# A Nanobody at a Helical Patch of Guanylate Cyclase

A phenylalanine marked this site on guanylate cyclase, set among helical valines and a loop isoleucine, with charged side chains close by. A nanobody modelled against the patch was altered in successive trials, each made on the running best and compared with it. The structures were predicted and every binding outcome was inferred from them; nothing was measured.

Target sequence: MKGLIFTEFMELVEREFGLEVLDTILDEAGDSGIYTSVGSYDHKALVKLIVTLSKKTDIPSEQLQEVFGQSVFITLYKSMPDNAELNQCASSFQFIRHVEDYIHLEVKKLYPDAKPPSFDFISETQTEMVFDYKSARCMSHVCLGLIKGCAEHFNESVNIATQSQTTNHDHVRFTLTLGS

Starting nanobody: QVQLQESGGGLVQAGGSLRLSCTTSGFIEELRVVSWFRQAPGEEREFVGEIYRNLGITRYADSVKGRFTISRDNAKNTFYLQMNSLKTEDTAVYYCARKRKPYAPRSDIRYQDPWGQGTQVTVSS

Structure prediction before any mutation:
């Protein structure tokens, strides 16, 4: 997981909850708060910070994951290297399809043995997309937030339904419906 | 420097609905969390709910959960308290306020500053 994700999370916590909360959750999680944007770090460190924030604020961790994903989308979008297919996307559906290949390529360069999260595309029409989100990281609510941020970026109204296919949420079906 | 003003109170029959507004102005950049409280005659101010202005996260007192909904219109700098299935026990003066510290206990009135002037809601049987 890129260090940029951790710095964006810490910035969100400071902005929305204040520096005292940020300092407290770093201390309670045993986290130094030292991340480089291009560095690679264990996703479990982010999960620990989110759970600690959830306990401090009494906000469910799933909701914190969702709002973080939505907030961080534009930063991740801008941090991607030039890619003709990604840069030419005009809709969230186009972007979601192309980003899958990009993520798998970039993660394998950094972690040759890693199993990055994957989308298994089930169906797509002009107004509906169905895919399964599969990840050992079990961060489907971050994925939900990222899709919301993606929809905002493309100025689209998207209704999102999720259905866990497993009890541990490592396999979640997403149904995206364009509104208007 | 933030200013809050409630409106939309009135008389309503039990089972009815009412929507309150909290219009905010001034230095709204420091407005992270807006809270709703109510005060029945002879009682202390009681937490009703809160909303994070930028995040949209909402929290509710158990007594109103499922009946009341807080929302926002950022273009108008206005927050709403939609009250459905009203009960006579909901009769109170309703206040909106800025929560000074977002992480503070939601029911702690010491962390609410400034307050609006309040709007009366009366629920008749």
């Amino acid at each position: 997981m890129k260090g940029l994700i951790f710095t964006e999370f810490m910035e969100l916590v400071e902005r929305e909850f204040g520096l005292e909360v940020l300092d407290t959750i770093l201390d309670e999680a045993g986290d130094s708060g030292i991340y480089t944007s291009v560095g690679s770090y264990d996703h479990k460190a982010l999960v620990k910070l989110i759970v600690t924030l959830s306990k401090k604020t009494d906000i469910p961790s799933e909701q914190l994951q969702e709002v973080f994903g939505q907030s961080v989308f534009i930063t991740l979008y801008k941090s991607m290297p030039d890619n003709a297919e990604l840069n030419q996307c005009a809709s969230s559906f186009q972007f979601i399809r192309h980003v899958e290949d990009y993520i798998h390529l970039e993660v394998k360069k950094l972690y040759p043995d890693a199993k990055p999260p994957s989308f298994d595309f089930i169906s797509e029409t002009q107004t509906e997309m169905v895919f399964d989100y599969k990840s050992a990281r079990c961060m489907s609510h971050v994925c939900l937030g990222l899709i919301k941020g993606c929809a905002e970026h493309f100025n689209e109204s998207v209704n999102i339904a999720t259905q866990s296919q497993t009890t541990n949420h490592d396999h979640v079906r997403f149904t995206l419906t364009l509104g208007s | 420097q933030v200013q809050l003003q409630e409106s939309g109170g009135g008389l309503v029959q039990a089972g009815g609905s009412l929507r309150l507004s909290c219009t905010t102005s001034g230095f709204i950049e420091e407005l992270r969390v807006v809270s709703w409280f109510r005060q029945a005659p002879g009682e202390e101010r009681e937490f009703v709910g809160e909303i994070y202005r930028n995040l949209g996260i909402t929290r509710y007192a158990d007594s109103v959960k499922g009946r009341f909904t807080i929302s926002r219109d950022n273009a108008k700098n206005t927050f709403y308290l939609q009250m459905n299935s009203l009960k006579t026990e909901d009769t109170a003066v309703y206040y909106c306020a800025r929560k000074r510290k977002p992480y503070a206990p939601r029911s702690d009135i010491r962390y609410q500053d400034p307050w609006g002037q309040g709007t009366q809601v009366t629920v008749s049987s």

Residues were numbered sequentially along each chain, without an antibody numbering scheme. At the start, the nanobody's second binding loop, CDR2, covered the target's Phe17, Ile59 and Val67, while CDR1 reached target Arg15 and CDR3 met target Glu20 and Val21.

## The surface around Phe17

Trial 1 changed the nanobody's leucine 55 to tryptophan in CDR2 and proline 102 to valine in CDR3. The leucine had rested against target Glu16, Phe17 and Val67, and the proline had grazed the first two. Set against the running best, the variant was a weaker predicted binder. Trp55 additionally reached target Leu12 and Leu64, and Val102 settled on Phe17, but binder Asn54 stopped packing against Glu16. Broader contact apparently did not mean a better fit.

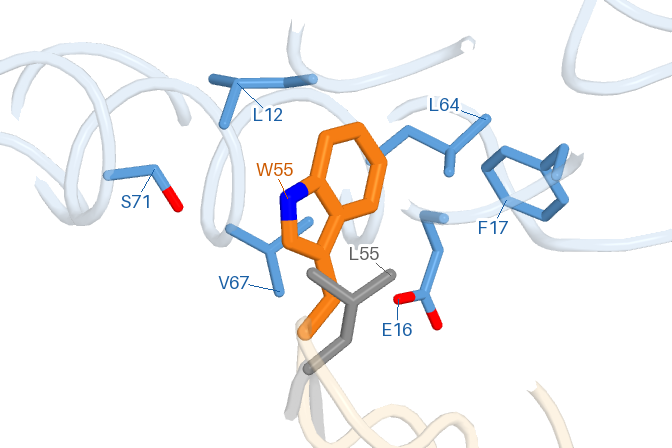
Leucine 55 to tryptophan, with the old side chain gray, the new one orange, and target residues including Phe17, Leu64 and Val67 blue. Only one of the repeated predictions is pictured each time, with dashes for its possible hydrogen bonds; the description keeps to bonds found in a majority of the models.

Trial 2 changed arginine 32 to histidine in CDR1 and leucine 55 to lysine. The arginine had hydrogen-bonded to the backbone of target Arg15, while the leucine had covered Phe17 and Val67. With these substitutions, the nanobody was predicted to grip far more loosely. No reliable pose emerged; a charge on a greasy surface or the loss of the arginine's bond could have been responsible.

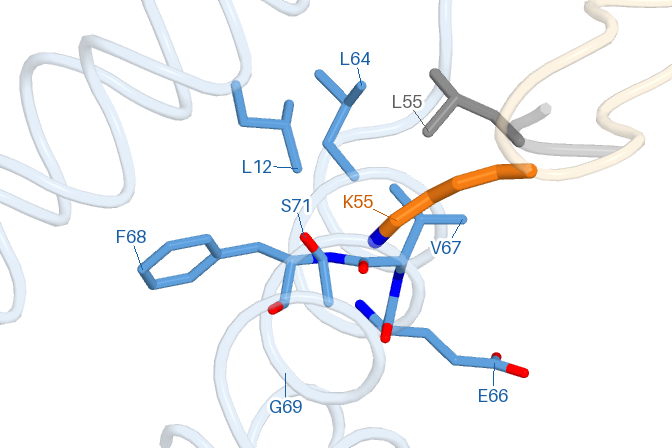
Leucine 55 to lysine, overlaid on the earlier pose near target Leu12, Leu64 and Val67.

Trial 3 changed asparagine 54 to phenylalanine and leucine 55 to glutamate. Both CDR2 residues had touched target Glu16, the asparagine through a hydrogen bond. The result was a steep decline in predicted binding. The nanobody could not be placed with confidence, perhaps because it had lost a hydrogen-bond donor and gained a negative charge beside Glu16.

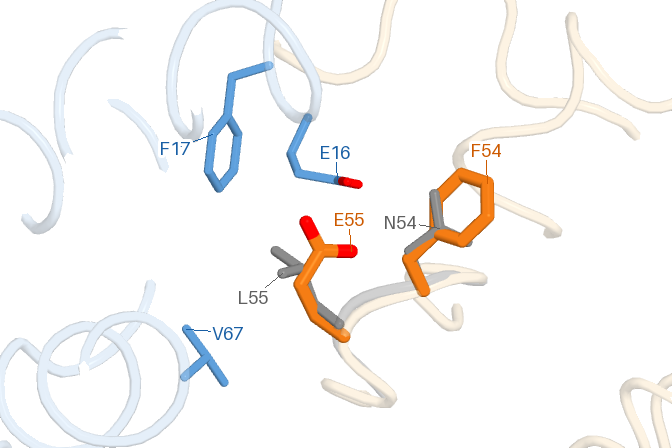
Leucine 55 to glutamate and asparagine 54 to phenylalanine, overlaid on the earlier pose beside target Glu16, Phe17 and Val67.

Trial 4 changed tyrosine 52 to phenylalanine, arginine 106 to proline and serine 107 to aspartate. The CDR2 tyrosine had lain against target Phe17 and Ile59; the two CDR3 residues had made no lasting contact. The modelled grip tightened, and this variant became the running best. Phe52 kept the same partners and binder Arg32 now leaned on target Glu16, but no single substitution could be credited.

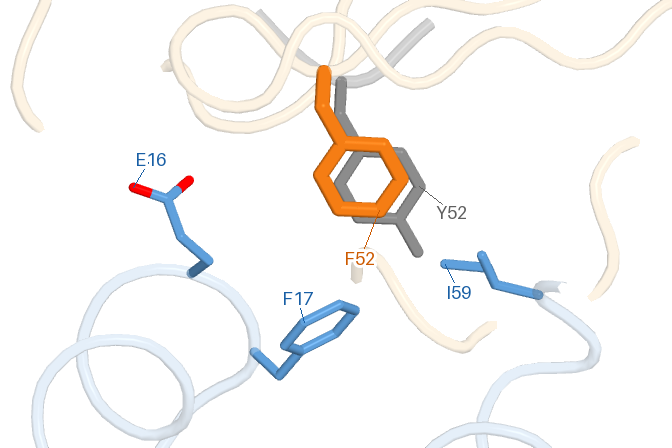
Tyrosine 52 to phenylalanine beside target Glu16, Phe17 and Ile59.

## Val21 and the neighbourhood of Glu16

Trial 5 changed leucine 55 to tyrosine and tyrosine 103 to asparagine. The leucine had met target Glu16, Phe17 and Val67, while the CDR3 tyrosine had touched Val21 and hydrogen-bonded to Glu20. The predicted consequence for complex formation was a loss. Tyr55 gained a hydrogen bond to target Arg15 but left Phe17, Asn103 kept only Val21, and binder Phe52 parted from Ile59. The lost contacts may have outweighed the new ones.

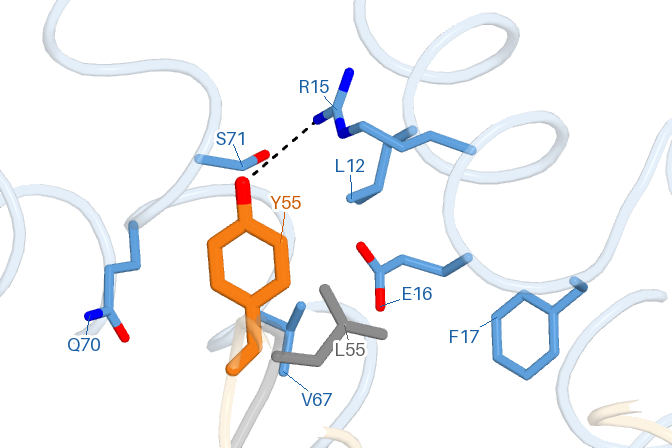
Leucine 55 to tyrosine among target residues including Arg15, Phe17, Val67 and Gln70.

Trial 6 changed phenylalanine 52 back to tyrosine and tyrosine 103 to isoleucine. The former had touched target Phe17 and Ile59, the latter Glu20 and Val21. Compared with the running best, this was a stronger predicted binder, and it was carried forward. Tyr52 held both partners, and Ile103 lay against Val21 alone, suggesting that the bond to Glu20 was dispensable.

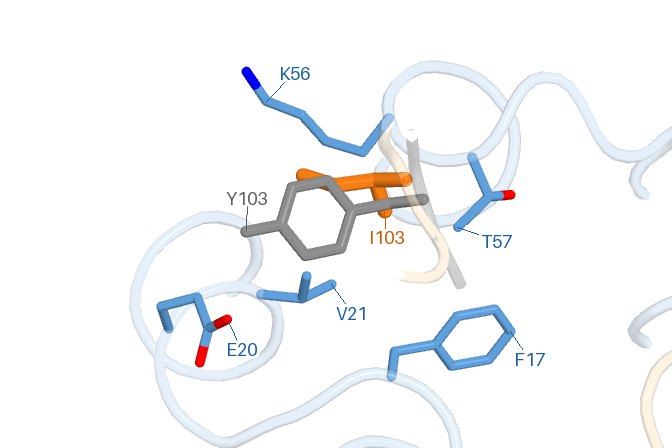
Tyrosine 103 to isoleucine near target Glu20, Val21 and Lys56.

Trial 7 changed arginine 32 to asparagine, asparagine 54 to histidine and, also in CDR2, arginine 59 to leucine. These had hydrogen-bonded, respectively, to the target's Arg15 backbone, Glu16 and Thr57 backbone. Once they were replaced, the expected grip was far looser. The pose became uncertain, plausibly because several polar anchors were disturbed together.

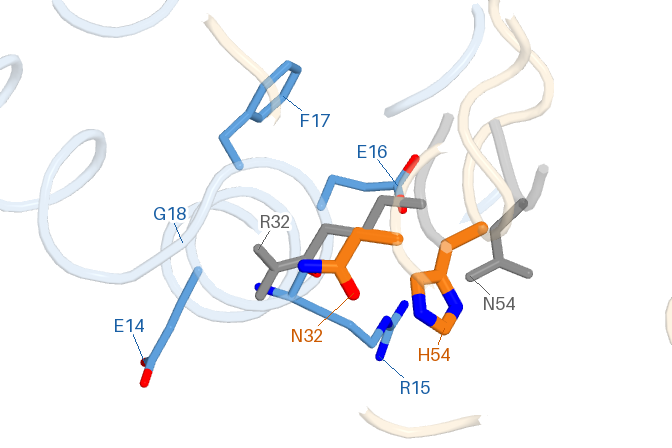
Arginine 32 to asparagine and asparagine 54 to histidine near target Arg15, Glu16 and Phe17.

Trial 8 changed arginine 32 to aspartate and leucine 55 to phenylalanine. The arginine had engaged target Arg15 and Glu16, and the leucine Leu12, Glu16, Phe17 and Val67. The pair brought a large decline in computed binding. No dependable arrangement was found. Aspartate may have been repelled by Glu16, or the ring may have fitted poorly.

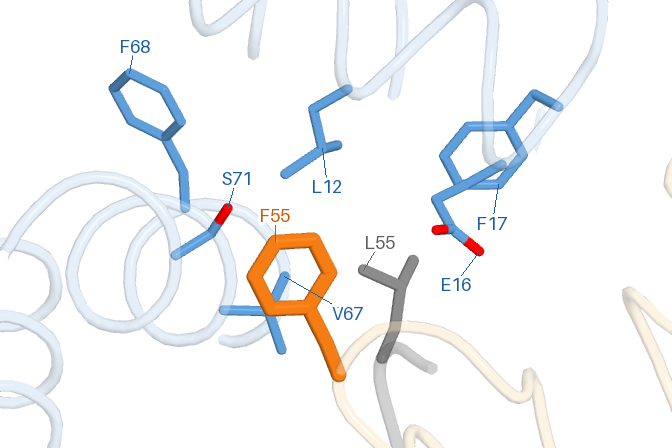
Leucine 55 to phenylalanine, overlaid on the earlier pose near target Leu12, Phe17 and Val67.

Trial 9 changed lysine 101 to histidine and isoleucine 103 to tryptophan, both in CDR3. The lysine had only brushed target Glu20, and the isoleucine had rested on Val21. The predicted grip loosened sharply. Without a trustworthy pose, crowding by tryptophan and loss of the lysine's charge both remained possible causes.

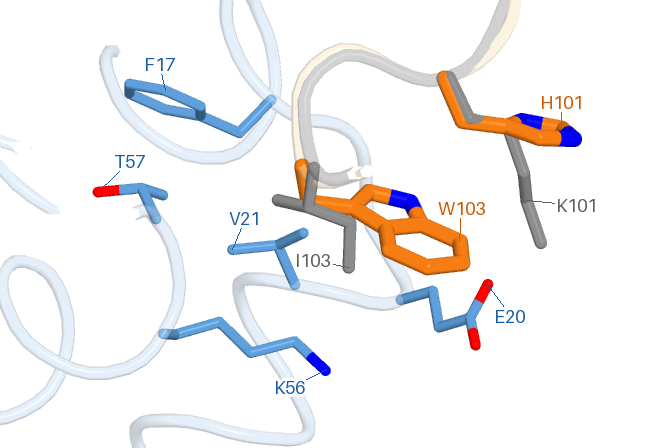
Isoleucine 103 to tryptophan and lysine 101 to histidine near target Glu20, Val21 and Lys56.

Trial 10 changed valine 34 to leucine, tyrosine 52 to alanine and isoleucine 103 to aspartate. The CDR1 valine had lacked a regular partner, the tyrosine had covered target Phe17 and Ile59, and the isoleucine had met Val21. For modelled complex formation, the outcome was a heavy loss. The nanobody found no convincing placement. Removing the ring from the hydrophobic centre was a plausible cause, though it was not tested alone.

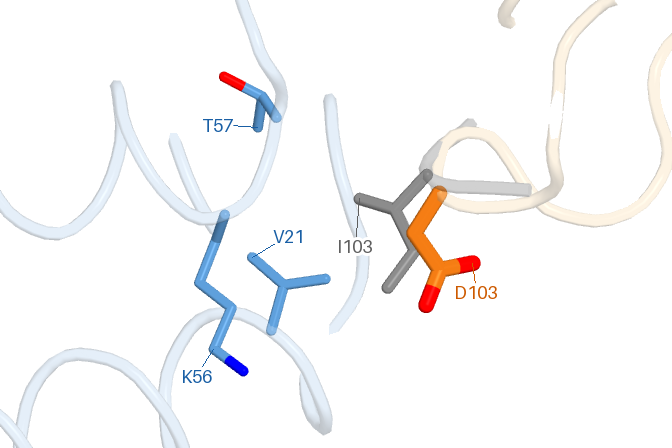
Isoleucine 103 to aspartate, overlaid on the earlier pose beside target Val21, Lys56 and Thr57.

Trial 11 changed glutamate 30 to aspartate in CDR1, with lysine 101 to arginine and isoleucine 109 to proline in CDR3. Only the lysine had reached the target, grazing Glu20. Against the running best, the variant was predicted to be a weaker binder. Arg101 still grazed Glu20, and binder Leu55 lost touch with target Leu12, small differences that did not clearly explain the result.

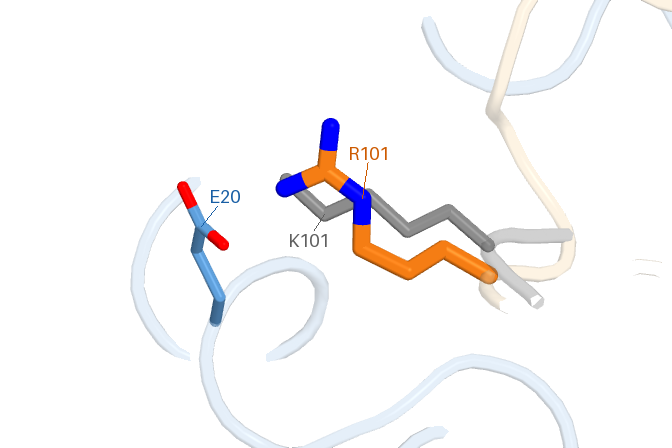
Lysine 101 to arginine beside target Glu20.

## From Lys56 to Ile59, and across to Arg15

Trial 12 changed tyrosine 52 to phenylalanine and arginine 59 to tyrosine. The old ring had spanned target Phe17 and Ile59, and the arginine had bonded to the Thr57 backbone. So altered, the nanobody was expected to hold far more loosely. Phe52 lost Ile59, and Tyr59 bonded to the backbone of target Asp58 instead. Since Phe52 had belonged to an earlier running best, suspicion fell more on the bulky, uncharged Tyr59.

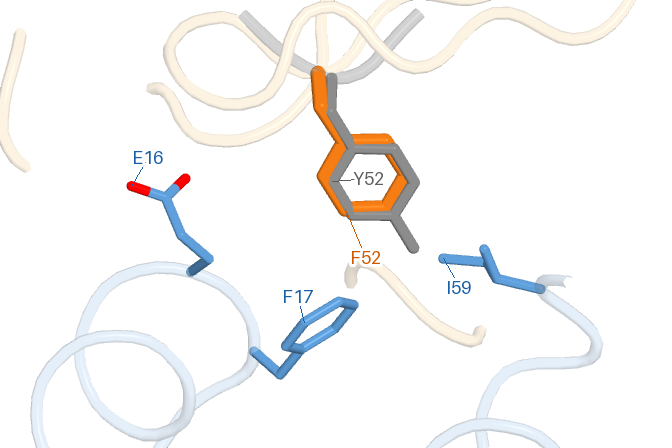
Tyrosine 52 to phenylalanine with target Glu16, Phe17 and Ile59.

Trial 13 changed arginine 32 to serine and tyrosine 52 to phenylalanine. The arginine had bonded to the target's Arg15 backbone and leaned on Glu16; the tyrosine had touched Phe17 and Ile59. What followed was a decline in predicted binding. Phe52 kept both partners, while Ser32 bonded to the Glu16 backbone, so the short serine may have been an incomplete replacement for arginine.

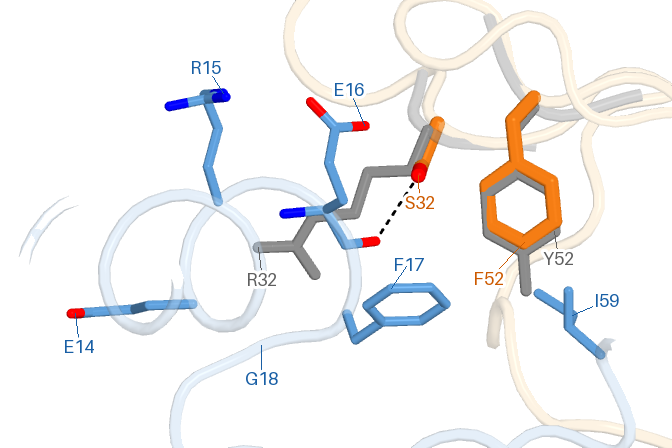
Tyrosine 52 to phenylalanine and arginine 32 to serine near target Arg15, Glu16, Phe17 and Ile59.

Trial 14 changed arginine 59 to lysine and isoleucine 103 to aspartate. The old residues had contacted the target's Thr57 backbone and Val21, respectively. The computed grip tightened, making this the running best. Lys59 preserved the backbone bond, while Asp103 stayed against Val21 and formed a salt bridge with target Lys56. That charge pair was a likely contributor, although the lysine substitution could have helped too. Aspartate itself had therefore probably not caused the loss in trial 10.

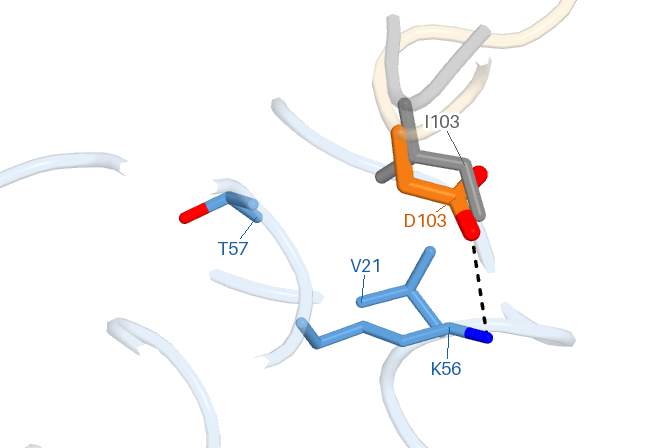
Isoleucine 103 to aspartate beside target Val21, Lys56 and Thr57.

Trial 15 changed isoleucine 57 to glutamine and lysine 59 to asparagine. The CDR2 isoleucine had nestled among target Ile59, Gln63 and Val67, and the lysine had bonded to the Thr57 backbone. The predicted effect on complex formation was a large loss. No pose could be trusted; glutamine may have been too polar for that surface, or asparagine too short to reach the backbone.

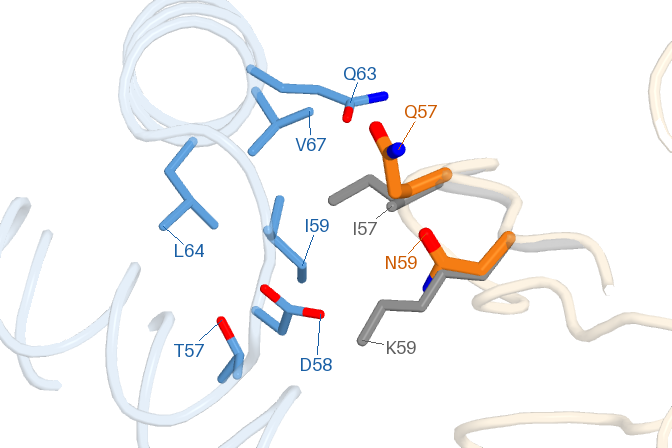
Isoleucine 57 to glutamine and lysine 59 to asparagine, overlaid on the earlier pose near target Thr57, Ile59, Gln63 and Val67.

Trial 16 changed lysine 59 back to arginine and lysine 101 to tyrosine. The first had bonded to the target's Thr57 backbone, and the second had skimmed Glu20. Relative to the running best, the variant was a far weaker predicted binder. Arg59 kept the bond and added a salt bridge to target Asp58, whereas Tyr101 made no stable contact. The contacts explained little, though Lys101 may have mattered through its charge or the shape of CDR3.

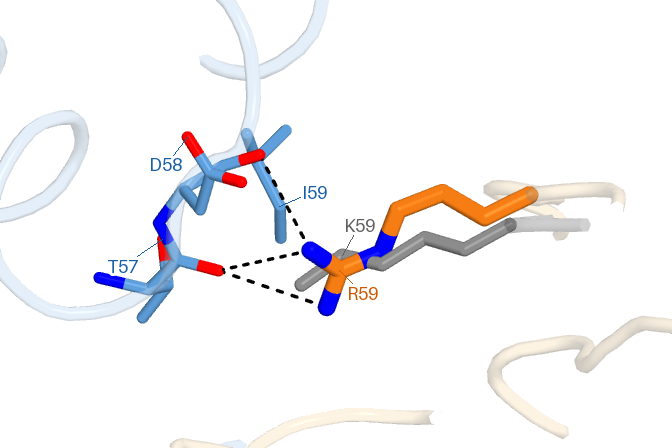
Lysine 59 to arginine beside target Thr57, Asp58 and Ile59.

## The assembled interface

The best design came from trial 14. It carried arginine 59 to lysine, tyrosine 103 to aspartate, arginine 106 to proline and serine 107 to aspartate. Its predicted binding was far better than that of the starting nanobody, and its interface was modelled with moderate confidence.

Final nanobody: QVQLQESGGGLVQAGGSLRLSCTTSGFIEELRVVSWFRQAPGEEREFVGEIYRNLGITKYADSVKGRFTISRDNAKNTFYLQMNSLKTEDTAVYYCARKRKPDAPPDDIRYQDPWGQGTQVTVSS

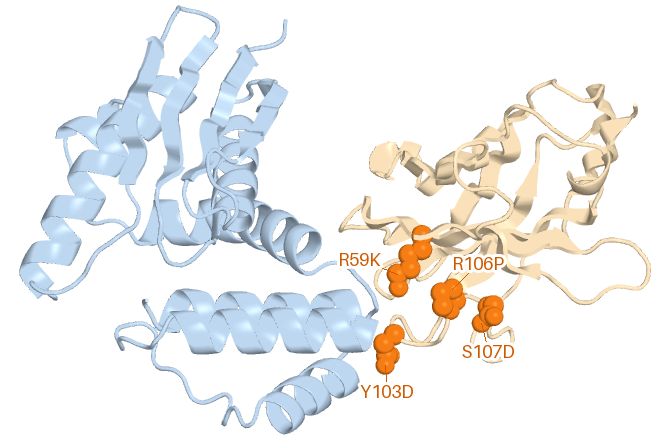
The final complex, with the target pale blue, the nanobody pale orange, and side chains differing from the start as orange spheres.

The predictions favored a hydrophobic centre on the binder over target Phe17, Ile59 and Val67: an aromatic ring at position 52, leucine at 55 and isoleucine at 57. Around it they favored hydrogen-bond donors, namely Arg32 for the target's Arg15 backbone, Asn54 for Glu16, and a long, positive side chain at 59 for the Thr57 backbone. In CDR3, the preferred combination kept Lys101, laid Pro102 against target Phe17 and paired Asp103 with target Lys56.

They disfavored designs with charged or aromatic residues at binder position 55, alanine at 52, shorter side chains at 32, uncharged ones at 59, or any tested replacement of Lys101. Because every trial combined substitutions, these preferences remained inferences about individual positions.